# Substitutions in a nanobody against a nucleotidyl transferase domain protein

The target was a polymerase nucleotidyl transferase domain-containing protein from the Bacteroidota/Chlorobiota group.

Target sequence: MLLVEIAVDITGKIKDFVSELEKQNLHVEQVFLFGSYAKGTFNEWSDIDIAVVSNDFCGIRLFDKEKMIKAIAAIDFSLSPLPFRPEDFDESNLFVKEILETGIRII

Its binding site combined loops bearing aromatic and acidic side chains with parts of neighbouring helices and strands. The binder was a 125-residue nanobody with three variable loops, CDR1 to CDR3.

Starting binder sequence: QVQLQESGGGLVQPGGSLRLSCAASGFNVSDSGMSWVRQAPGEGREWVSYINIKGDFIYYADSVKGRFTIARDNVKNTLYLLMDSLKSDDTAVYYCARKRVRGSSIRSLDGFAVWGQGTQVTVSS

Computed backbone of the complex, before any changes:
Amino acid sequence: MLLVEIAVDITGKIKDFVSELEKQNLHVEQVFLFGSYAKGTFNEWSDIDIAVVSNDFCGIRLFDKEKMIKAIAAIDFSLSPLPFRPEDFDESNLFVKEILETGIRII
Amino acid sequence: QVQLQESGGGLVQPGGSLRLSCAASGFNVSDSGMSWVRQAPGEGREWVSYINIKGDFIYYADSVKGRFTIARDNVKNTLYLLMDSLKSDDTAVYYCARKRVRGSSIRSLDGFAVWGQGTQVTVSS
């Protein structure tokens, strides 16, 4: 399977996931693809790691992940979204800095 | 060669419990998302439960929520389904399956590859 074909498939899946979140009244400001898919080390079994930035997240990972479970189930169980509030998604966080430097912005 | 083998099915009375096992070979059960799927007589396959690679997303079909528990033992390389409070509607062949990434549609079971042979669960008085 060509890398370009996989990238197009993943981008469409992420956009469908964001559309599902918007239907559930969760407004998405940014989405970054990171992890194995951004680095090109993925295989067909890998999770799709994405950072999801929204003012509608409360900043507590447990609760914010729960807001996305229905959308994950509706689109693809392989989606592994990490929630961020906008103020927490900047270069002062070394993990976010790596996402911004090596990830692929989808939204 | 990648394979899955289910076991632990059997005949049980309503209200009873069973533990199903799904032994994996050729891959680690922690290297992909894993799912349980069941098929009642004369019906299509129905998704039951899912656990992702990290184990931080676990999801159940409404029909089994609160009664079934998916679990994974990485040392034994085995996926489990712990079934409590069994009902006659739970009678089915139970399969385990390995999750792969698919295209844009997930309303079907097309996102699961590598299926076991299944184990029969029969709930009757």
């Amino acid at each position: 399977m060509l890398l370009v074909e996989i990238a197009v498939d993943i981008t469409g899946k992420i956009k469908d996931f964001v559309s599902e979140l918007e239907k559930q009244n969760l407004h998405v400001e940014q989405v970054f693809l990171f992890g194995s898919y951004a680095k090109g080390t993925f295989n067909e079994w890998s999770d799709i790691d994405i950072a999801v930035v929204s003012n509608d997240f409360c900043g507590i990972r447990l609760f914010d992940k729960e807001k996305m479970i229905k959308a994950i189930a509706a689109i693809d169980f392989s989606l592994s979204p990490l929630p961020f509030r906008p103020e927490d998604f900047d270069e002062s966080n070394l993990f976010v800095k790596e996402i911004l430097e090596t990830g692929i912005r989808i939204i | 060669q990648v394979q899955l083998q289910e076991s632990g099915g059997g005949l049980v009375q309503p209200g009873g419990s069973l533990r199903l096992s799904c032994a994996a070979s050729g891959f680690n059960v922690s290297d992909s998302g894993m799912s349980w799927v069941r098929q009642a007589p004369g019906e299509g396959r129905e998704w039951v439960s899912y656990i992702n690679i990290k184990g931080d997303f676990i999801y159940y079909a409404d029909s089994v929520k609160g009664r079934f528990t998916i679990a994974r033992d990485n040392v034994k390389n085995t996926l489990y389904l712990l079934m409590d409070s069994l009902k006659s509607d739970d009678t089915a062949v139970y399969y385990c399956a390995r999750k792969r990434v698919r295209g844009s549609s997930i309303r079907s079971l097309d996102g699961f590859a590598v299926w076991g042979q299944g184990t029969q669960v029969t709930v009757s008085s």

Numbering runs sequentially along each chain and follows no antibody scheme. All structures and outcomes were computed, and none was confirmed by experiment. Each round made one substitution in the parent sequence, the best design so far, and only improvements were carried forward.

## Round 1: Glycine in place of Ser32

The binder's Ser32, in CDR1, rested against target Trp45. Compared with the parent sequence, the glycine variant was predicted to bind worse. Glycine hardly reached Trp45, and binder Lys99 lost contact with target Phe77. Removing the side chain may have left the tryptophan less supported and the loop more flexible.

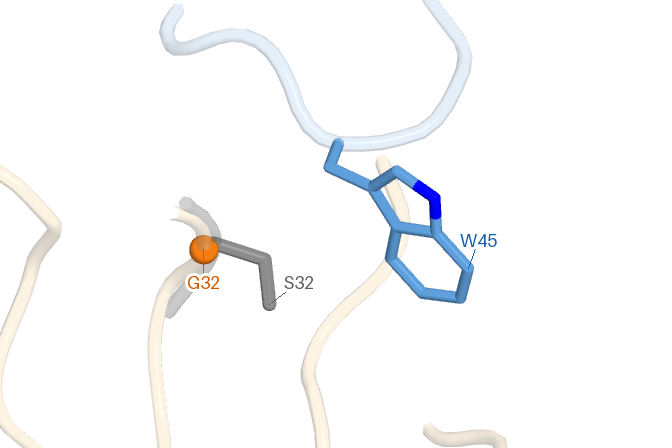
Glycine in place of Ser32 near target Trp45, with the old side chain gray, the new residue orange and the target blue. These views use one predicted model apiece and draw its polar contacts as dashes; only those that persist from model to model count as bonds in the text.

## Round 2: Arginine in place of Ile106

Ile106 in CDR3 only grazed target Ala73, Ala74 and Ile75. With arginine there, predicted affinity was about the same, and the parent sequence stayed. Arginine brushed Ala74 and Ile75, suggesting a peripheral position that tolerated charge without benefiting from it.

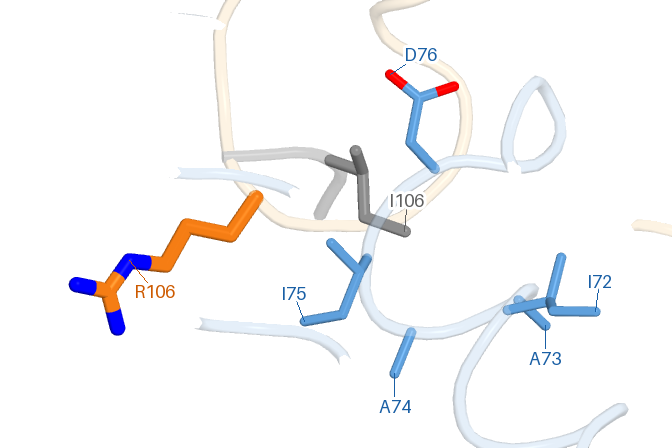
Arginine in place of Ile106, beside target residues Ile72 through Asp76.

## Round 3: Histidine in place of Val101

Val101 in CDR3 touched target Ile48 and shared a backbone-to-backbone hydrogen bond with target Glu44. Histidine loosened the modelled grip. It kept that bond and added others, including to target Tyr37 and Asn43, but left Ile48. The polar gains may not have repaid the loss of hydrophobic packing.

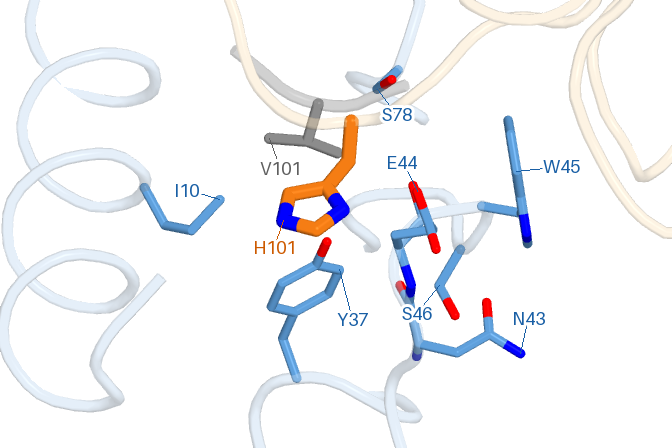
Histidine in place of Val101, near target Tyr37, Asn43 and Glu44.

## Round 4: Arginine in place of Lys99

Lys99 in CDR3 formed a salt bridge with target Asp76, leaned on Phe77 and hydrogen-bonded to Ser78. The arginine variant's computed binding was worse. Both polar interactions survived, and binder Asn52 gained a hydrogen bond to target Asp47, but the Phe77 contact went. Arginine's broad, flat tip perhaps fitted less well than lysine's compact amine.

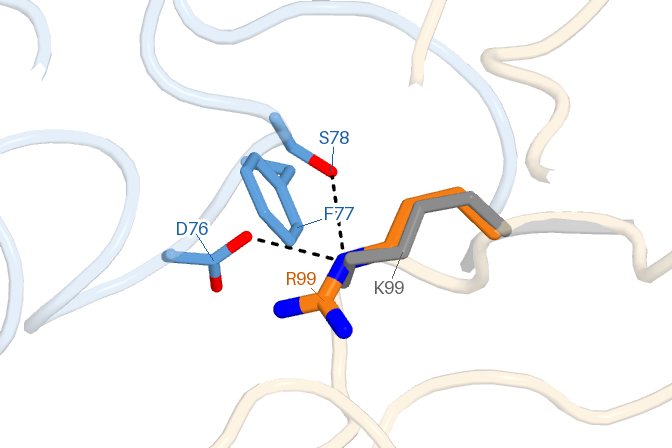
Arginine in place of Lys99, beside target Asp76, Phe77 and Ser78.

## Round 5: Methionine in place of Tyr50

Tyr50 in CDR2 lay against target Phe77 and hydrogen-bonded to its backbone. Predicted affinity decreased with methionine. The new side chain still touched Phe77 but made no hydrogen bond, so the missing hydroxyl, the missing rigid ring or both probably mattered.

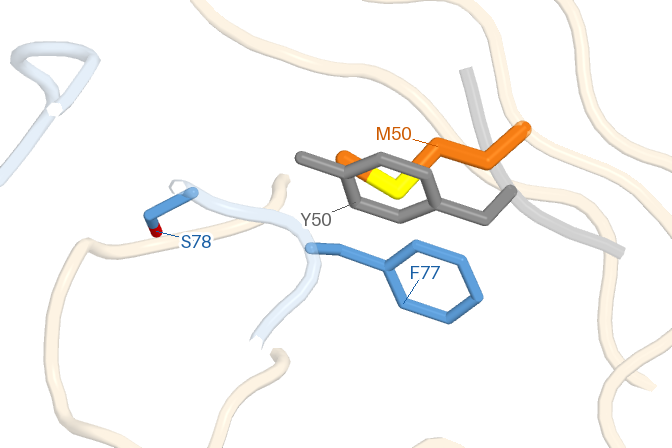
Methionine in place of Tyr50, near target Phe77 and Ser78.

## Round 6: Tyrosine in place of Ile53

Ile53 in CDR2 nestled against target Ser46 and Asp47. The tyrosine variant's predicted hold loosened. Tyrosine kept Asp47 and hydrogen-bonded to target Asp49, but lost Ser46. A large ring may have matched this loop less well than a compact, branched side chain.

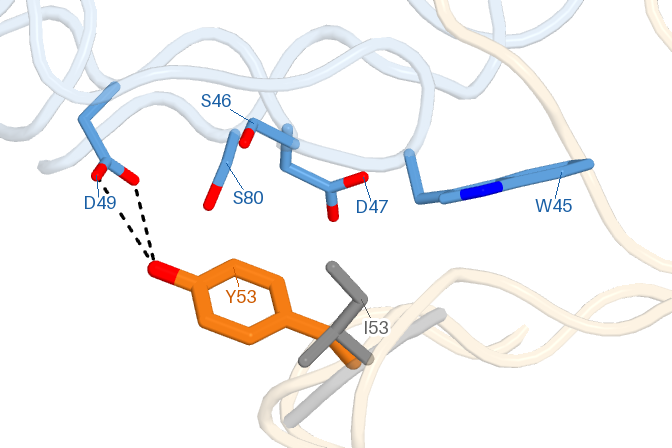
Tyrosine in place of Ile53, near target Ser46, Asp47 and Asp49.

## Round 7: Lysine in place of Tyr50

Lysine replaced the CDR2 ring that contacted target Phe77 and bonded to its backbone. Against the parent sequence, binding was predicted to be far worse. No reliable pose emerged, so the new contacts were unknown. Putting a charge beside hydrophobic Phe77 was plausibly costly.

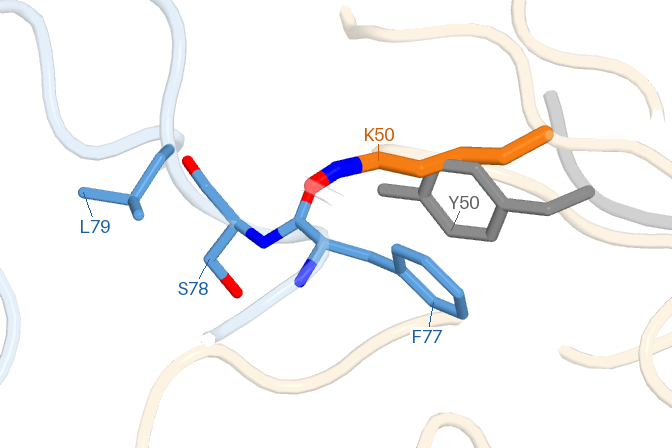
Lysine in place of Tyr50, with target Phe77, Ser78 and Leu79.

## Round 8: Histidine in place of Lys99

The binder's Lys99 engaged target Asp76, Phe77 and Ser78. With histidine, computed affinity fell. Only the Phe77 contact remained at this position, and new contacts by binder Val101 and Arg102 did not compensate. Being shorter and mostly uncharged, histidine was probably a poor partner for Asp76.

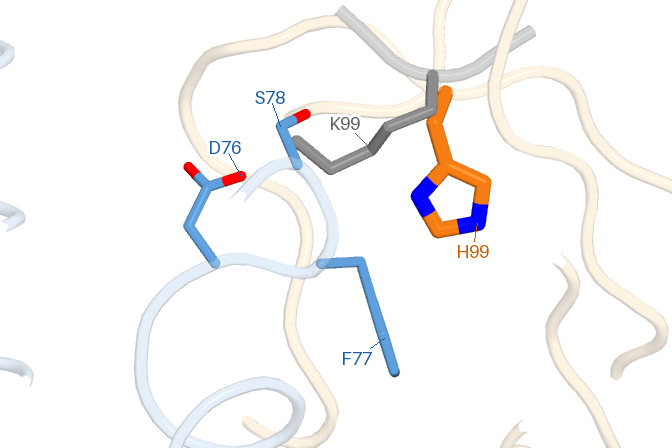
Histidine in place of Lys99, beside target Asp76, Phe77 and Ser78.

## Round 9: Proline in place of Val101

The binder's Val101 met target Ile48 with its side chain and Glu44 with its backbone. Proline weakened the predicted grip, and the variant could not be placed with confidence. Proline lacks an amide hydrogen and restricts the backbone, either of which could have disrupted the pairing with Glu44.

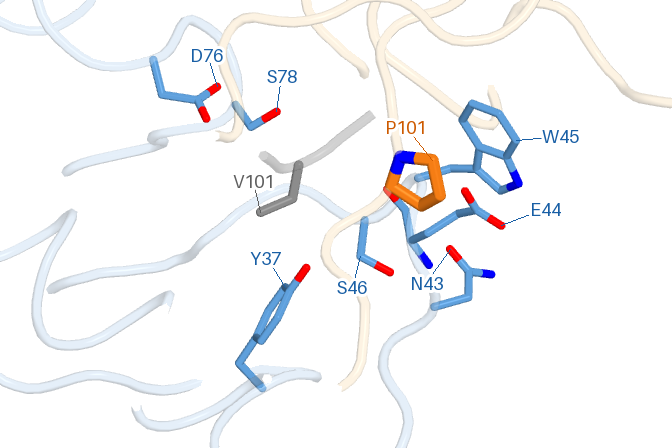
Proline in place of Val101, laid onto the earlier design's pose near target Asn43, Glu44 and Trp45.

## Round 10: Phenylalanine in place of Tyr59

Tyr59 in CDR2 sat against target Ile69, Ala73 and Phe77. The phenylalanine variant was predicted to bind better and became the parent sequence. Its ring kept those contacts and added target Ile72. This nonpolar patch probably suited a ring without a hydroxyl, a group that is costly to withdraw from water.

Elsewhere, binder Val101 gained packing against target Glu44 and a backbone hydrogen bond to Lys13. Binder Val114 reached target Trp45, while binder Lys99 lost its Phe77 contact.

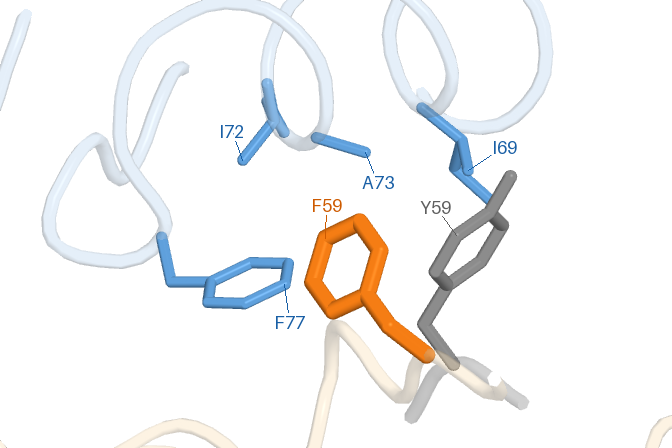
Phenylalanine in place of Tyr59, with target Ile69, Ile72, Ala73 and Phe77.

## Round 11: Tyrosine in place of Asn52

Asn52 in CDR2 made only glancing contact with target Asp47 and Ser80. Relative to the new parent sequence, tyrosine sharply decreased predicted affinity. With no trustworthy pose, contacts could not explain the loss. The ring may have crowded the interface or disturbed the shape of CDR2.

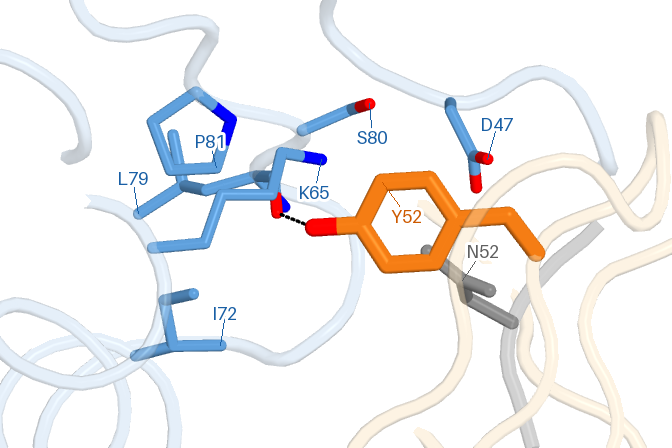
Tyrosine in place of Asn52, with target Asp47, Leu79 and Ser80.

## Round 12: Phenylalanine in place of Ile53

The binder's Ile53 still rested on target Ser46 and Asp47. With phenylalanine, the modelled grip slackened. The residue kept both contacts, reached target Trp45 and made a backbone hydrogen bond to Asp47, while binder Val114 lost Trp45. Accommodating a ring here may have disturbed nearby packing.

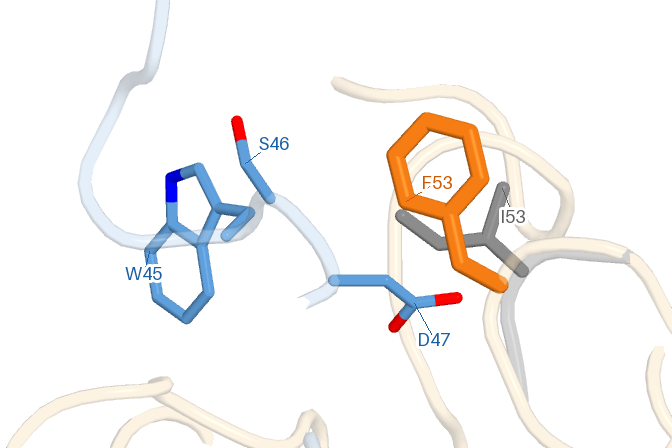
Phenylalanine in place of Ile53, beside target Trp45, Ser46 and Asp47.

## Round 13: Isoleucine in place of Arg98

Arg98 in CDR3 lay against target Trp45. The isoleucine variant's predicted binding was far worse. Isoleucine still touched Trp45, but binder Val114 no longer did, and binder Val101 lost its packing against target Glu44. Arginine's flat, charged end can interact favorably with aromatic rings and may also have supported CDR3's shape.

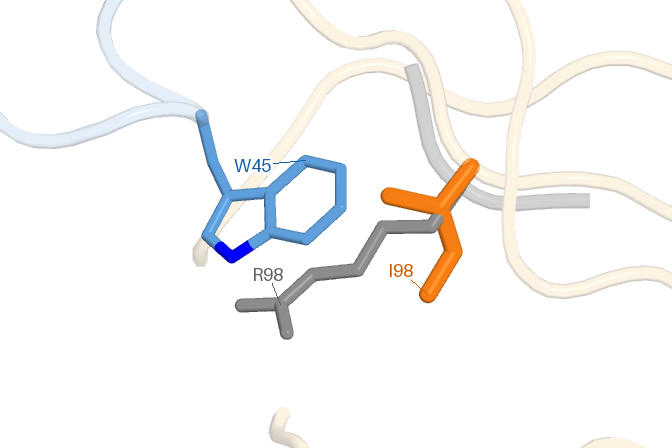
Isoleucine in place of Arg98, beside target Trp45.

## Round 14: Leucine in place of Phe57

Phe57 in CDR2 spanned target Lys65, Ile69, Ile72 and Pro81. Expected affinity decreased with leucine, which merely skimmed this surface. Hydrophobic character alone seemed insufficient without the ring's reach and breadth.

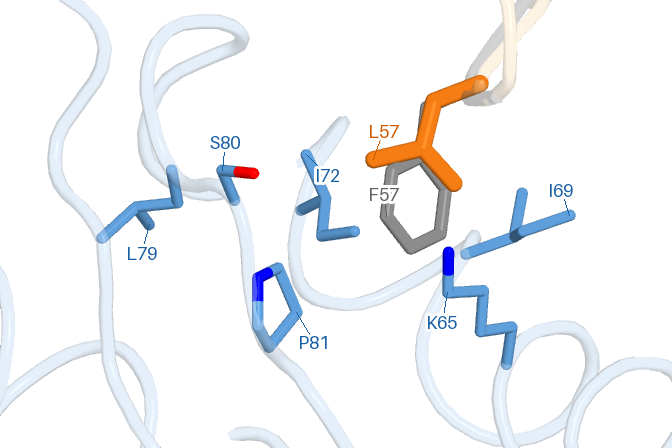
Leucine in place of Phe57, near target Lys65, Ile69, Ile72 and Pro81.

## Round 15: Glutamine in place of Phe57

Glutamine replaced the same binder ring that covered target Lys65, Ile69, Ile72 and Pro81. The computed hold loosened. Glutamine hydrogen-bonded to the backbone of target Leu79, but that apparently could not make up for the lost nonpolar packing.

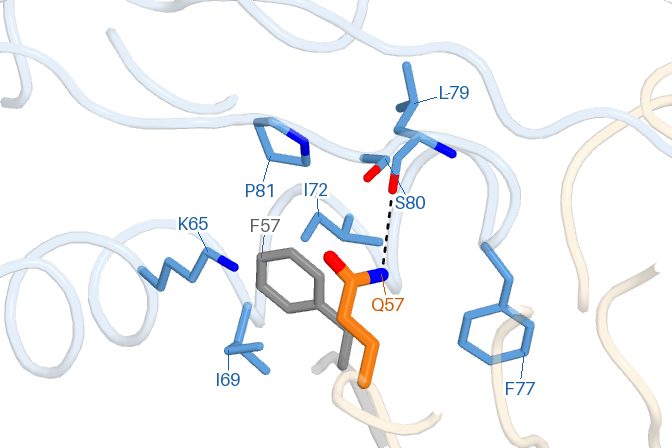
Glutamine in place of Phe57, near target Ile72, Leu79 and Pro81.

## Round 16: Histidine in place of Ile53

Histidine replaced the CDR2 isoleucine that touched target Ser46 and Asp47. Modelled binding was worse than for the parent sequence. The residue met Asp47 through packing and a backbone hydrogen bond but lost Ser46, and binder Val114 lost target Trp45. Together with the tyrosine and phenylalanine results, this suggested that rings fitted poorly here whatever their polarity.

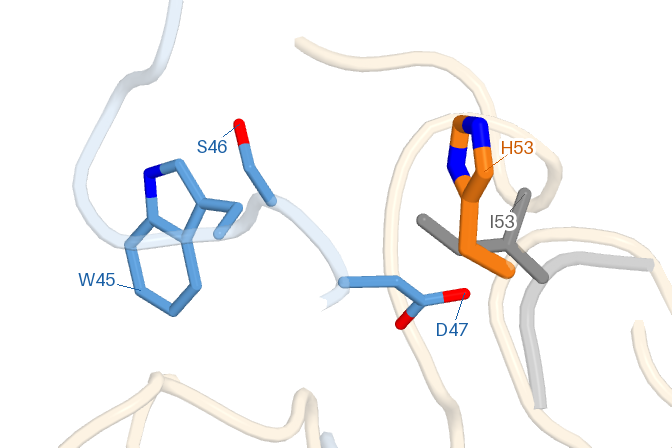
Histidine in place of Ile53, beside target Trp45, Ser46 and Asp47.

## Round 17: Arginine in place of Asn52

The binder's Asn52 lightly brushed target Asp47 and Ser80. With arginine, predicted affinity dropped steeply. No dependable pose was available to show whether the new charge reached Asp47. As with tyrosine, the likeliest reading was that this position had little room for a large side chain.

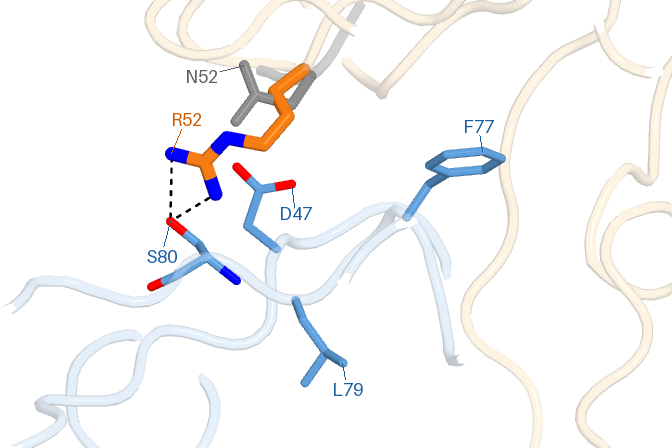
Arginine in place of Asn52, with target Asp47, Phe77, Leu79 and Ser80.

## Round 18: Arginine in place of Lys99, alongside Phe59

In the parent sequence carrying Phe59, Lys99 paired with target Asp76 and hydrogen-bonded to Ser78. Arginine greatly loosened the predicted grip. The salt bridge persisted, but the Ser78 bond disappeared. Binder Val101 also lost target Lys13 and Tyr37, and binder Val114 lost Trp45, suggesting that the bulkier tip displaced other parts of CDR3.

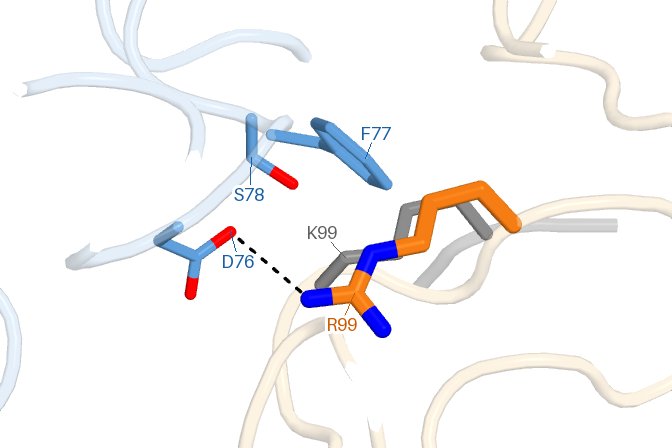
Arginine in place of Lys99, with target Asp76, Phe77 and Ser78.

## Round 19: Leucine in place of Val101

The binder's Val101 now touched target Tyr37, Glu44 and Ile48, with backbone hydrogen bonds to Lys13 and Glu44. The leucine variant was predicted to bind better and was kept. Leucine preserved the Glu44 bond and the packing against Glu44 and Ile48, while giving up Lys13 and Tyr37. These contacts did not explain the gain, though a longer aliphatic side chain may have filled the space more snugly.

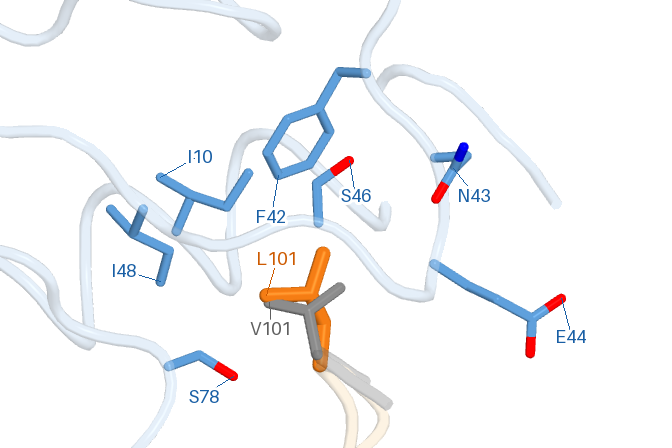
Leucine in place of Val101, near target Ile10, Phe42, Glu44 and Ile48.

## The resulting design

The best design carried phenylalanine in place of Tyr59 and leucine in place of Val101. It was predicted to bind far better than the starting nanobody, with a confidently modelled interface.

Final binder sequence: QVQLQESGGGLVQPGGSLRLSCAASGFNVSDSGMSWVRQAPGEGREWVSYINIKGDFIFYADSVKGRFTIARDNVKNTLYLLMDSLKSDDTAVYYCARKRLRGSSIRSLDGFAVWGQGTQVTVSS

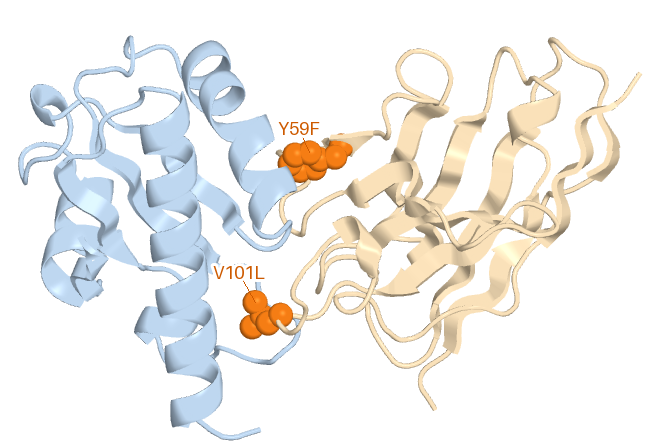
The final complex, with the target pale blue, the binder pale orange and the substituted Phe59 and Leu101 side chains as orange spheres.

## What this target wants from a binder

The predictions favored aromatic coverage of the target's hydrophobic patch around Ile69, Ile72 and Phe77, supplied by binder Tyr50, Phe57 and Phe59. Against the target stretch from Glu44 to Ile48, they favored aliphatic side chains: isoleucine at binder position 53 and leucine at 101, with the latter's backbone free to pair with Glu44.

Among charged residues, the predictions preferred binder Lys99 beside target Asp76 and Ser78, and binder Arg98 against target Trp45. Salt bridges from binder Lys54 to target Asp49 and from binder Asp56 to target Lys65 appeared in both the starting and final designs, but were never tested by substitution.

The predictions argued against large side chains at binder position 52, rings at 53, histidine or proline at 101, and removal of the rings at 50 and 57. Even arginine was a poor stand-in for Lys99. Several variants gained hydrogen bonds yet were predicted to bind worse, so shape and well-placed nonpolar packing appeared to matter more than additional polar contacts.